User: The target is an HMA domain-containing protein from Gammaproteobacteria: MAKVHLQLSGLTCGGCVNKVTQALMEVEGVESVEVSQTAADIEGSASLEDLIDAVEDAGYEAEKA

The starting binder is an antibody Fv: VH: EVQLVESGGGLVQPGGSLRLSCAASGYTISDYSMHWVRQAPGKGLEWVGYNSLYFDDTNYNEKFKGRFTISSDKSKNTAYLQMNSLRAEDTAVYYCSRLDDNHSFDYWGQGTLVTVSS VL: DIQMTQSPSSLSASVGDRVTITCRASQAIRKWLAWYQQKPGKAPKLLIYSASTLQTGVPSRFSGSGSGTDFTLTISSLQPEDFATYYCQEFRGGTATFGQGTKVEIK

Here is the predicted structure of the unmutated complex.
Amino acid sequence: MAKVHLQLSGLTCGGCVNKVTQALMEVEGVESVEVSQTAADIEGSASLEDLIDAVEDAGYEAEKA
Amino acid sequence: EVQLVESGGGLVQPGGSLRLSCAASGYTISDYSMHWVRQAPGKGLEWVGYNSLYFDDTNYNEKFKGRFTISSDKSKNTAYLQMNSLRAEDTAVYYCSRLDDNHSFDYWGQGTLVTVSS
Amino acid sequence: DIQMTQSPSSLSASVGDRVTITCRASQAIRKWLAWYQQKPGKAPKLLIYSASTLQTGVPSRFSGSGSGTDFTLTISSLQPEDFATYYCQEFRGGTATFGQGTKVEIK
Repeated sequence: MAKVHLQLSGLTCGGCVNKVTQALMEVEGVESVEVSQTAADIEGSASLEDLIDAVEDAGYEAEKA
Repeated sequence: EVQLVESGGGLVQPGGSLRLSCAASGYTISDYSMHWVRQAPGKGLEWVGYNSLYFDDTNYNEKFKGRFTISSDKSKNTAYLQMNSLRAEDTAVYYCSRLDDNHSFDYWGQGTLVTVSS
Repeated sequence: DIQMTQSPSSLSASVGDRVTITCRASQAIRKWLAWYQQKPGKAPKLLIYSASTLQTGVPSRFSGSGSGTDFTLTISSLQPEDFATYYCQEFRGGTATFGQGTKVEIK
């Protein structure tokens, strides 16, 4: 089981953490997610590319930390 | 039902300071970031920055860093734009607007005019 | 930072014309693009969010399309009240950027 650490930007609202969390949890292979304003920690088998795409599809920016 | 009302605009000399207020009603300002957008006479919209009470966070258009400070007071449901070291090119109508869940500015105030002139 | 380029800068049209305005982002922004209408002396009004979704109360003659970098606002049959300036906008990464505006004038 791999860990992925993302650096996040664009989270400005009370619901933004929840939106990013939900977007990451919906990616196939994700087992757990912990999200803050500036970072996400993801465990599971999902690829880095799929995780970044999910965050960007939700309206935010992500890069490998 | 959501309303934003700016106040505090007026005439000020170059080098002066002015504080604008944005009183919000119909929602709690900690739920969404509050942004300031300005428009010089005859020009387009220029984003100034935001404050997020939820994250205790601000960000600015780099053009204004060091001169402008954006803050909010939850108890008054009001956002503020403090402008220092004002210049003639800061003459504009200043709007406040909130950023919604779709990354869009869904409600705007009517604007307050700031004129910087000797 | 993302640059937002609108074209044309201005256009003249008659009531009933189909009007098309484009907005190009310097980086991909997915669907996260909004359109605003502004009349002289008034605040901007949100027309379209998420590239193609009409804000409540906006007439159906307005439509938006596009994703990624290229976006279009269309007015299918221009009405007298539609003579205004239109702006696109994005917010991603902690900053907002507006296009420079497109003025729609009566021919």

Where do they meet?

Reply: HC and LC mark the binder's heavy and light chains, numbered sequentially rather than by an antibody scheme; residues without either label are the target's. The HC mainly grips the loop from Gly10 to Gly14, while the LC mainly faces an acidic patch of Asp53, Glu56, Asp57 and Glu61. All structures and binding outcomes here are computed and would need confirming by experiment.

User: HC Phe55 rests against Leu11, Thr12, Cys13, Val17 and Gln37. Say we introduce HC Phe55→Ser. Gain, loss, or no real change?

Reply: A large predicted loss. Serine only grazes Leu11, Thr12 and Gln37, and HC Asp57 loses its hydrogen bond to Gln37. A small polar group probably cannot replace the ring's broad nonpolar surface.

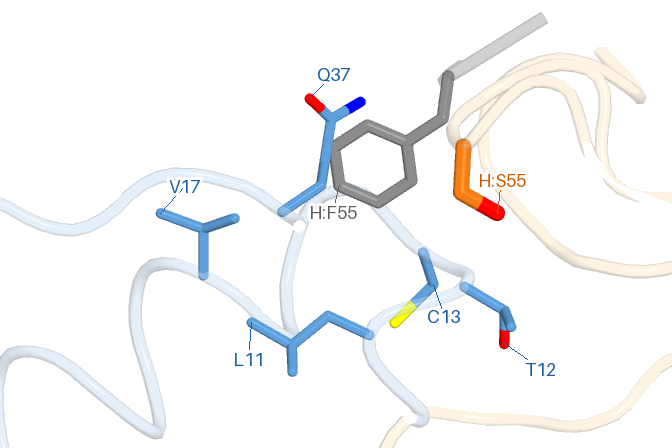
HC Phe55→Ser, with the old side chain gray, the new one orange, and target Leu11, Thr12, Cys13, Val17 and Gln37 blue. In every panel, a dashed line is a polar contact in that particular model; the discussion ignores those that don't recur across predictions.

User: HC His103 hydrogen-bonds to the Gly59 backbone and contacts Tyr60; LC Arg30 forms salt bridges with Asp53, Glu56 and Asp57. Does HC His103→Asn with LC Arg30→Ser bind less well than the baseline, our best design so far?

Reply: Yes, less well in the prediction. Asparagine keeps the hydrogen bond without the packing, and serine loses all three salt bridges. The missing charge is a plausible cause, though this trial cannot separate the mutations.

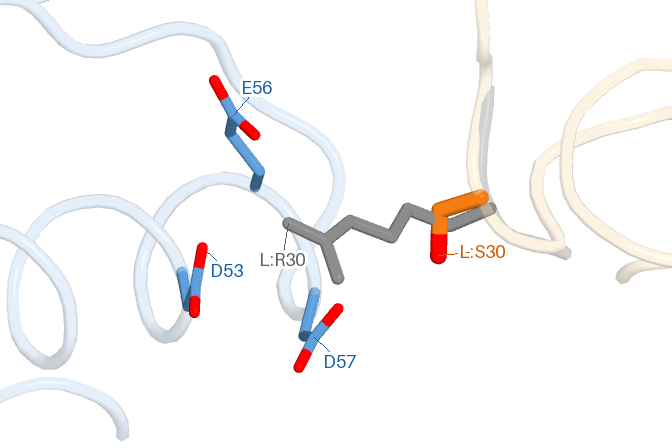
LC Arg30→Ser beside target Asp53, Glu56 and Asp57.

User: HC Asp31 brushes Cys13, and LC Gly93 skims Ser9, Gly10 and Glu61. Weaker or stronger with HC Asp31→Asn and LC Gly93→Ser?

Reply: Weaker, as modelled. Both keep the same faint contacts, which leaves the decline unexplained.

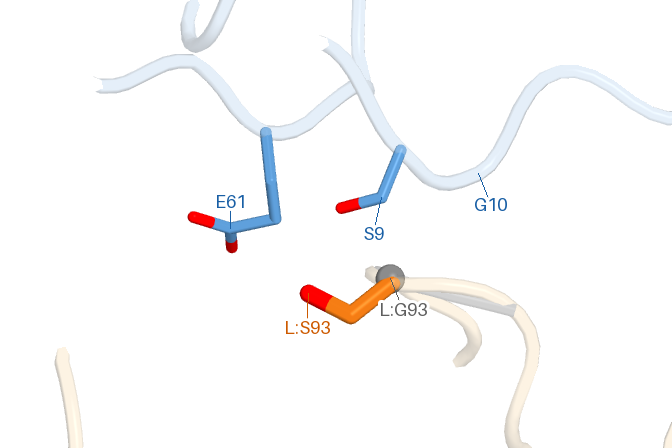
LC Gly93→Ser near target Ser9, Gly10 and Glu61.

User: LC Arg92 forms a salt bridge with Glu61. Is the version with LC Arg92→Asn, plus HC Asp31→Val beside Cys13, a better binder?

Reply: No, it is predicted to be poorer. Valine still hardly reaches Cys13, while asparagine replaces the salt bridge with a hydrogen bond. A neutral partner may suit Glu61 less well.

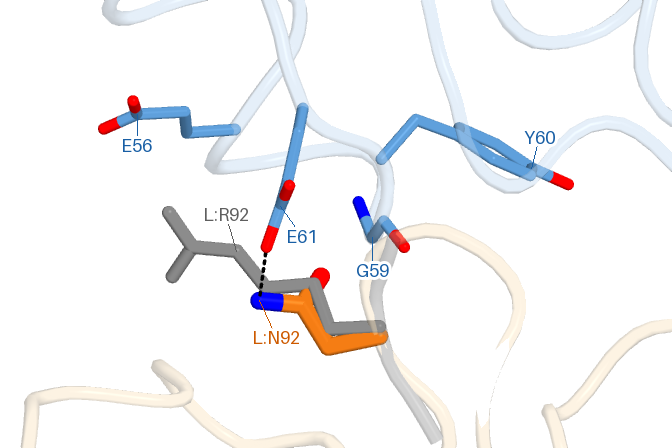
LC Arg92→Asn with target Glu56, Gly59, Tyr60 and Glu61.

User: HC Tyr54 lies against Cys13 and Gly14, next to HC Phe55 on the same target loop. Are HC Tyr54→Asn and HC Phe55→Tyr together a gain or a loss?

Reply: A loss, by the prediction. Asparagine packs against Gly14 alone. The new tyrosine keeps phenylalanine's contacts and bonds to the Cys13 backbone, but LC Trp32 loses its hydrogen bond to the target's Asp57 backbone. The added bond apparently fails to cover the losses.

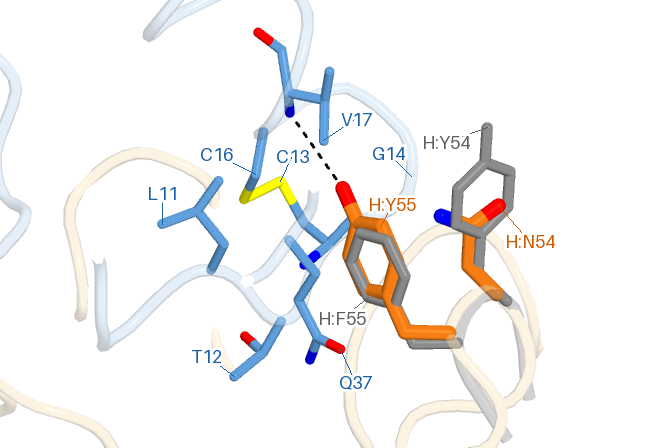
HC Tyr54→Asn and HC Phe55→Tyr around target Leu11 to Gly14, Val17 and Gln37.

User: HC Ser52 hydrogen-bonds to the Thr12 backbone, and the HC Asp101 backbone bonds to Lys19. Suppose we make HC Ser52→Met and HC Asp101→Thr. Gain, loss, or little change?

Reply: A large computed loss. Threonine keeps the Lys19 bond and touches Cys13. Methionine contacts Thr12 and Cys13 without serine's bond, and HC Phe55 loses its packing against Leu11, Thr12 and Cys13. The longer side chain may crowd the loop away from that ring.

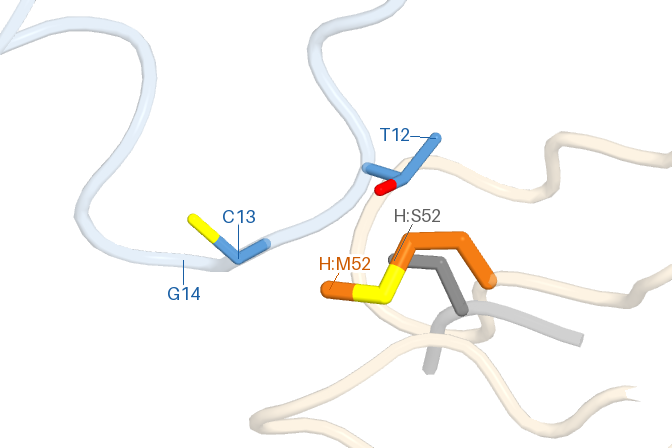
HC Ser52→Met beside target Thr12, Cys13 and Gly14.

User: LC Gly93 lightly touches Ser9, Gly10 and Glu61, and LC Gly94 just reaches Gly10. Do LC Gly93→Arg and LC Gly94→Arg weaken binding?

Reply: Yes, that is the prediction. LC Arg93 gains a salt bridge to Glu61, while LC Arg94 only grazes Ser9 and Gly10. Those contacts do not explain the loss; perhaps three consecutive arginines repel each other or strain the binder's loop.

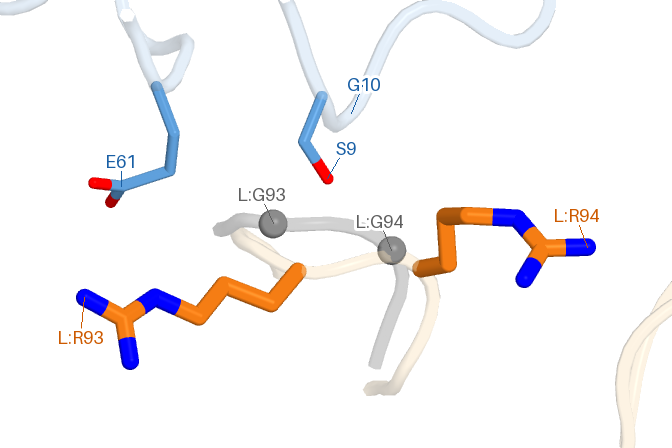
LC Gly93→Arg and LC Gly94→Arg near target Ser9, Gly10 and Glu61.

User: Weaker or stronger with HC Phe55→Val, replacing the ring that covers Leu11 to Cys13, Val17 and Gln37?

Reply: Far weaker, as predicted. No reliable bound arrangement emerges, so the new contacts are unknown. Valine is nonpolar too, suggesting that this position also needs size or a flat shape.

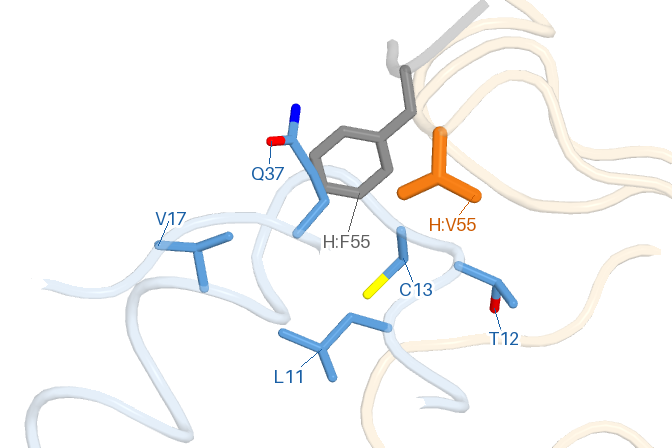
HC Phe55→Val with target Leu11 to Cys13, Val17 and Gln37.

User: HC Tyr32 has only a glancing contact with Cys13. Does HC Tyr32→Phe, with HC Phe55→Glu replacing that same loop-covering ring, make a better binder?

Reply: No, a much poorer one is predicted. The complex is too uncertain to assign contacts. A charge facing Leu11 and Val17 is probably unfavorable, although the other mutation's share is unknown.

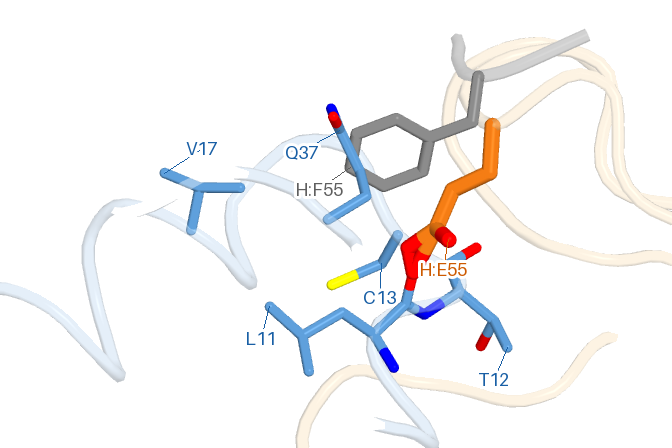
HC Phe55→Glu with target Leu11 to Cys13, Val17 and Gln37.

User: HC Ser30 has no lasting target contact, and LC Gly94 brushes Gly10. Would you call HC Ser30→Thr with LC Gly94→Asn a gain or a loss?

Reply: A predicted gain, and both enter the baseline. Asparagine hydrogen-bonds to the Gly10 backbone. Threonine grazes Gly14 and HC Asp31 gains a backbone bond there, though HC Phe55 loses its Cys13 packing. Holding both ends of the target loop may help, but neither mutation can take sole credit.

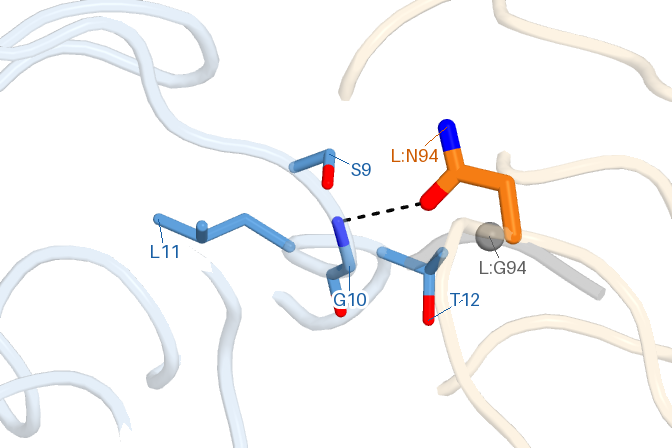
LC Gly94→Asn beside target Ser9 to Thr12.

User: HC Tyr54 now rests on Gly14, while LC Trp32 bonds to the Glu56 backbone and covers target Asp57 to Gly59. Say we add HC Tyr54→Thr and LC Trp32→Tyr. Gain, loss, or no change?

Reply: A large modelled loss. Threonine bonds to the Gly14 backbone, and tyrosine to the backbones of target Asp57 and Ala58. However, HC Ser52 loses its Thr12 bond and HC Phe55 its packing against Leu11 and Thr12. The new bonds seem to come at the expense of the central grip.

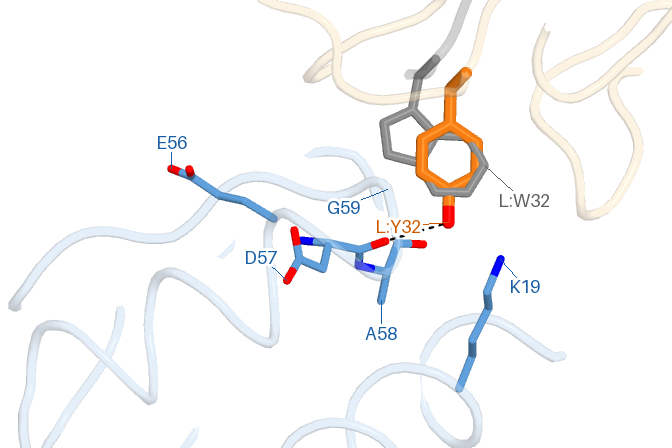
LC Trp32→Tyr with target Lys19 and Glu56 to Gly59.

User: Neither HC Leu53 nor HC Asn102 consistently touches the target. Does the variant with HC Leu53→Ala and HC Asn102→Asp bind less well?

Reply: No, it is predicted to bind better, and both are carried forward. Neither new residue makes a steady contact, but HC Thr30 gains a backbone bond with Gly14. The effect may be indirect, through the shape of the binder's loops; the contacts do not settle it.

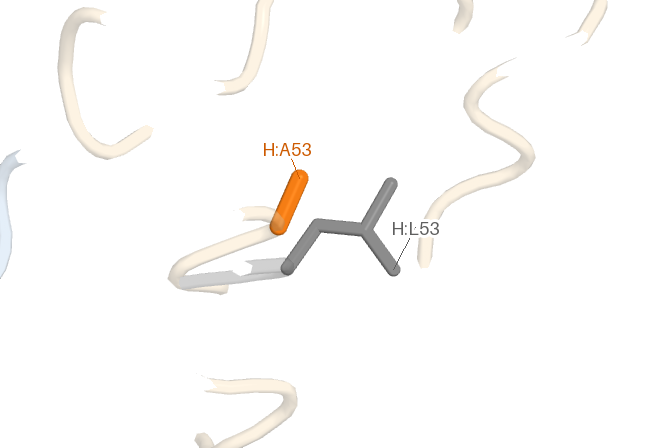
A close view of HC Leu53→Ala.

User: HC Ser52 packs against Thr12 and bonds to its backbone; LC Asn94 bonds to the Gly10 backbone. Weaker or stronger with HC Ser52→Asp and LC Asn94→Thr?

Reply: Much weaker, as computed. Aspartate still touches Thr12, and threonine skims Gly10 and Thr12, but both hydrogen bonds disappear, as does the one from HC Ser33 to Thr12. Possibly aspartate fails because it cannot donate a hydrogen bond, and threonine because it lacks reach.

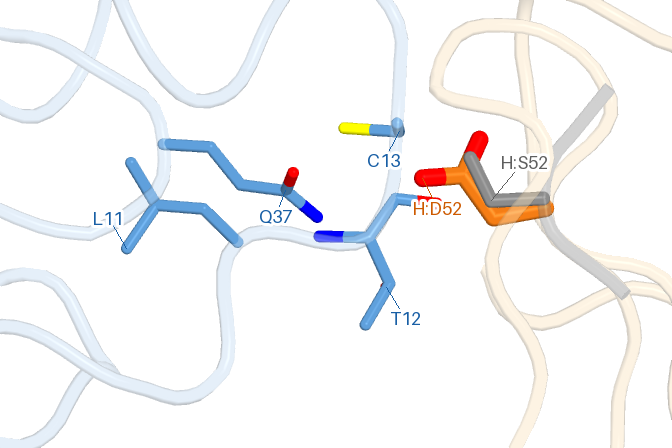
HC Ser52→Asp near target Leu11 to Cys13 and Gln37.

User: LC Arg92→Tyr replaces the salt-bridge partner of Glu61. Is this version better than the baseline?

Reply: No, it is expected to be poorer. Tyrosine lies against Glu61 and hydrogen-bonds to Glu56, but the salt bridge goes, along with the bonds from LC Gly93 to Glu61 and LC Asn94 to Gly10. Arginine probably both matches the charge and positions its neighbors.

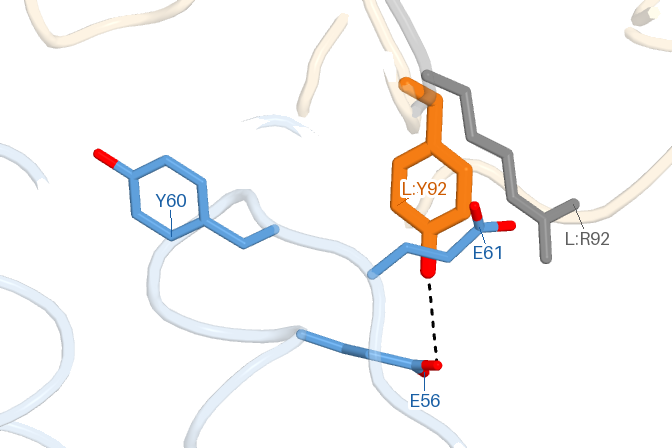
LC Arg92→Tyr beside target Glu56, Tyr60 and Glu61.

User: HC Ser52 holds the Thr12 backbone, and LC Arg30 bridges Asp53, Glu56 and Asp57. In your view, is HC Ser52→Gly with LC Arg30→Lys a gain or a loss?

Reply: A large loss in the prediction. Glycine scarcely meets Thr12, and HC Phe55 loses packing against Leu11 and Thr12. Lysine keeps two salt bridges but drops the one to Glu56. Serine's hydroxyl and arginine's broader charged tip may both matter.

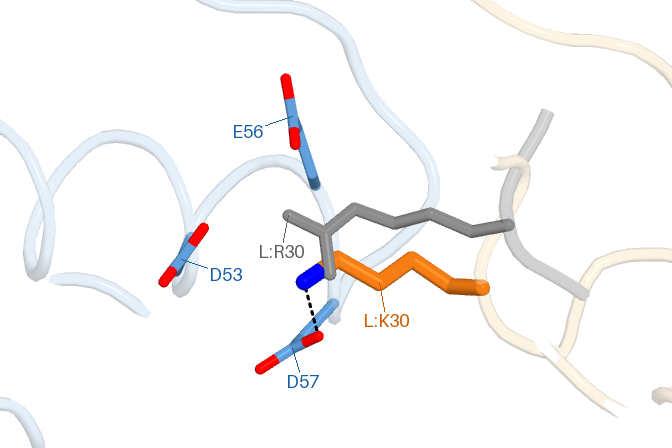
LC Arg30→Lys facing target Asp53, Glu56 and Asp57.

User: HC His103 bonds to the Gly59 backbone and sits against Gly59 and Tyr60. Say we make HC His103→Asn alone. Gain, loss, or no real change?

Reply: A computed gain, so it joins the baseline. Asparagine keeps the bond and sheds the packing, so contacts alone do not explain the improvement. It does suggest that LC Arg30→Ser caused the loss when the two were paired, although the baseline has since changed.

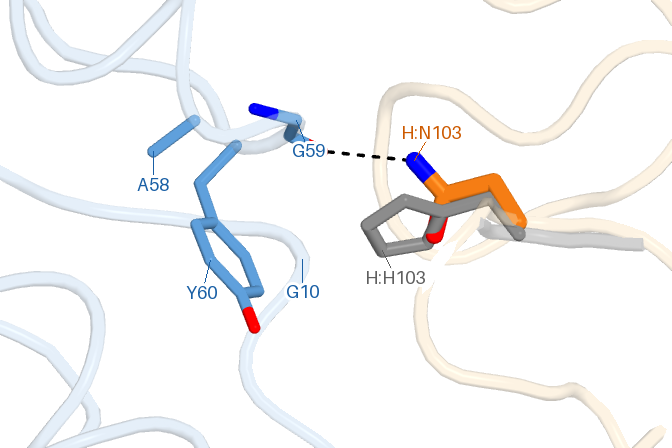
HC His103→Asn with target Gly10 and Ala58 to Tyr60.

User: LC Asn94→Ser changes the residue bonded to the Gly10 backbone. Does it bind less well than the baseline?

Reply: Yes, less well as modelled. Serine only brushes Gly10, and the backbone bonds from HC Asp31 to Gly14 and LC Gly93 to Glu61 also go. Like threonine, serine seems too short to make asparagine's bond.

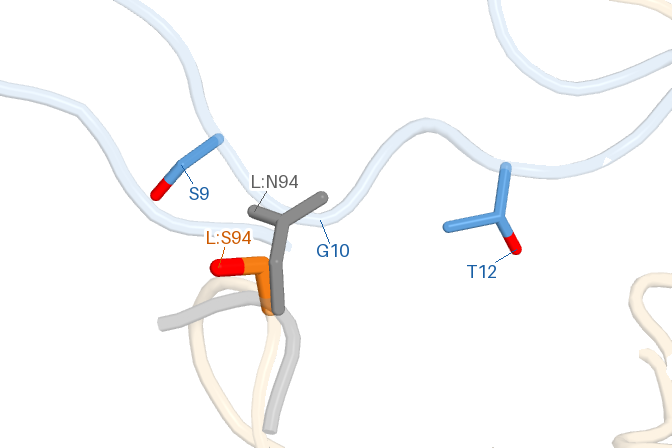
LC Asn94→Ser near target Ser9, Gly10 and Thr12.

User: HC Ser52 and HC Asn103 bond to the backbones of Thr12 and Gly59, respectively. Weaker or stronger with HC Ser52→Tyr and HC Asn103→Gln?

Reply: Far weaker, by the prediction. Tyrosine bonds to the Cys13 and Gly14 backbones instead, while HC Tyr54 loses its packing there. Glutamine loses the Gly59 bond. Both replacements may be too large for their places.

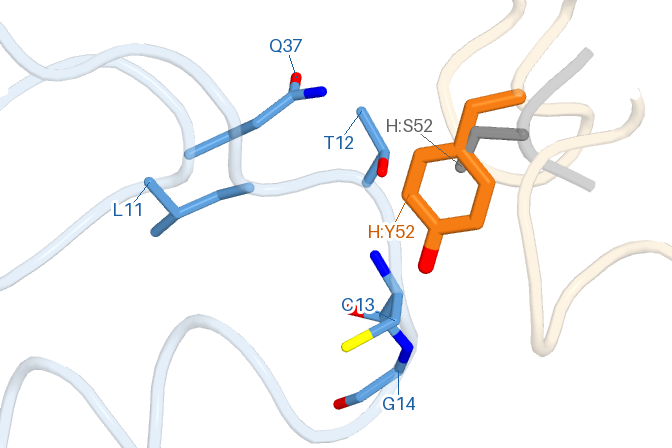
HC Ser52→Tyr beside target Leu11 to Gly14 and Gln37.

User: Which design is best overall?

Reply: The one carrying HC Ser30→Thr, HC Leu53→Ala, HC Asn102→Asp, HC His103→Asn and LC Gly94→Asn. It is predicted to bind far better than the start, with a confidently modelled interface.

Its sequence is: VH: EVQLVESGGGLVQPGGSLRLSCAASGYTITDYSMHWVRQAPGKGLEWVGYNSAYFDDTNYNEKFKGRFTISSDKSKNTAYLQMNSLRAEDTAVYYCSRLDDDNSFDYWGQGTLVTVSS VL: DIQMTQSPSSLSASVGDRVTITCRASQAIRKWLAWYQQKPGKAPKLLIYSASTLQTGVPSRFSGSGSGTDFTLTISSLQPEDFATYYCQEFRGNTATFGQGTKVEIK

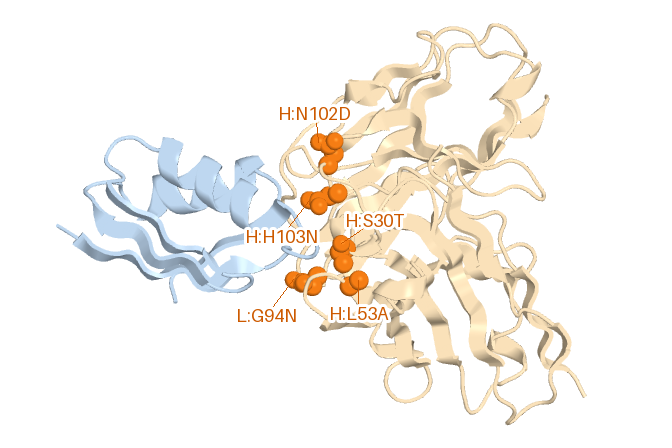
The final complex, with the target pale blue, the binder pale orange and the side chains changed from the start as orange spheres.

User: What does this target want from a binder?

Reply: The predictions favor a close grip on the loop around Thr12. That means a large nonpolar ring at HC Phe55, a small hydroxyl at HC Ser52, and an amide at LC Asn94 that reaches the Gly10 backbone, supported by HC Ser33, HC Tyr50 and HC Tyr54. At the acidic patch, they favor positive charge from LC Arg30 and LC Arg92, with LC Trp32 covering Ala58 and Gly59 and the compact HC Asn103 bonding to the Gly59 backbone.

They disfavor shrinking HC Phe55, shortening LC Asn94 or neutralizing LC Arg92. On the evidence of paired mutations only, they also disfavor replacing HC Ser52 or LC Arg30, and crowding more arginines beside LC Arg92. A new hydrogen bond is not expected to pay off if it loosens the existing hold on the target loop.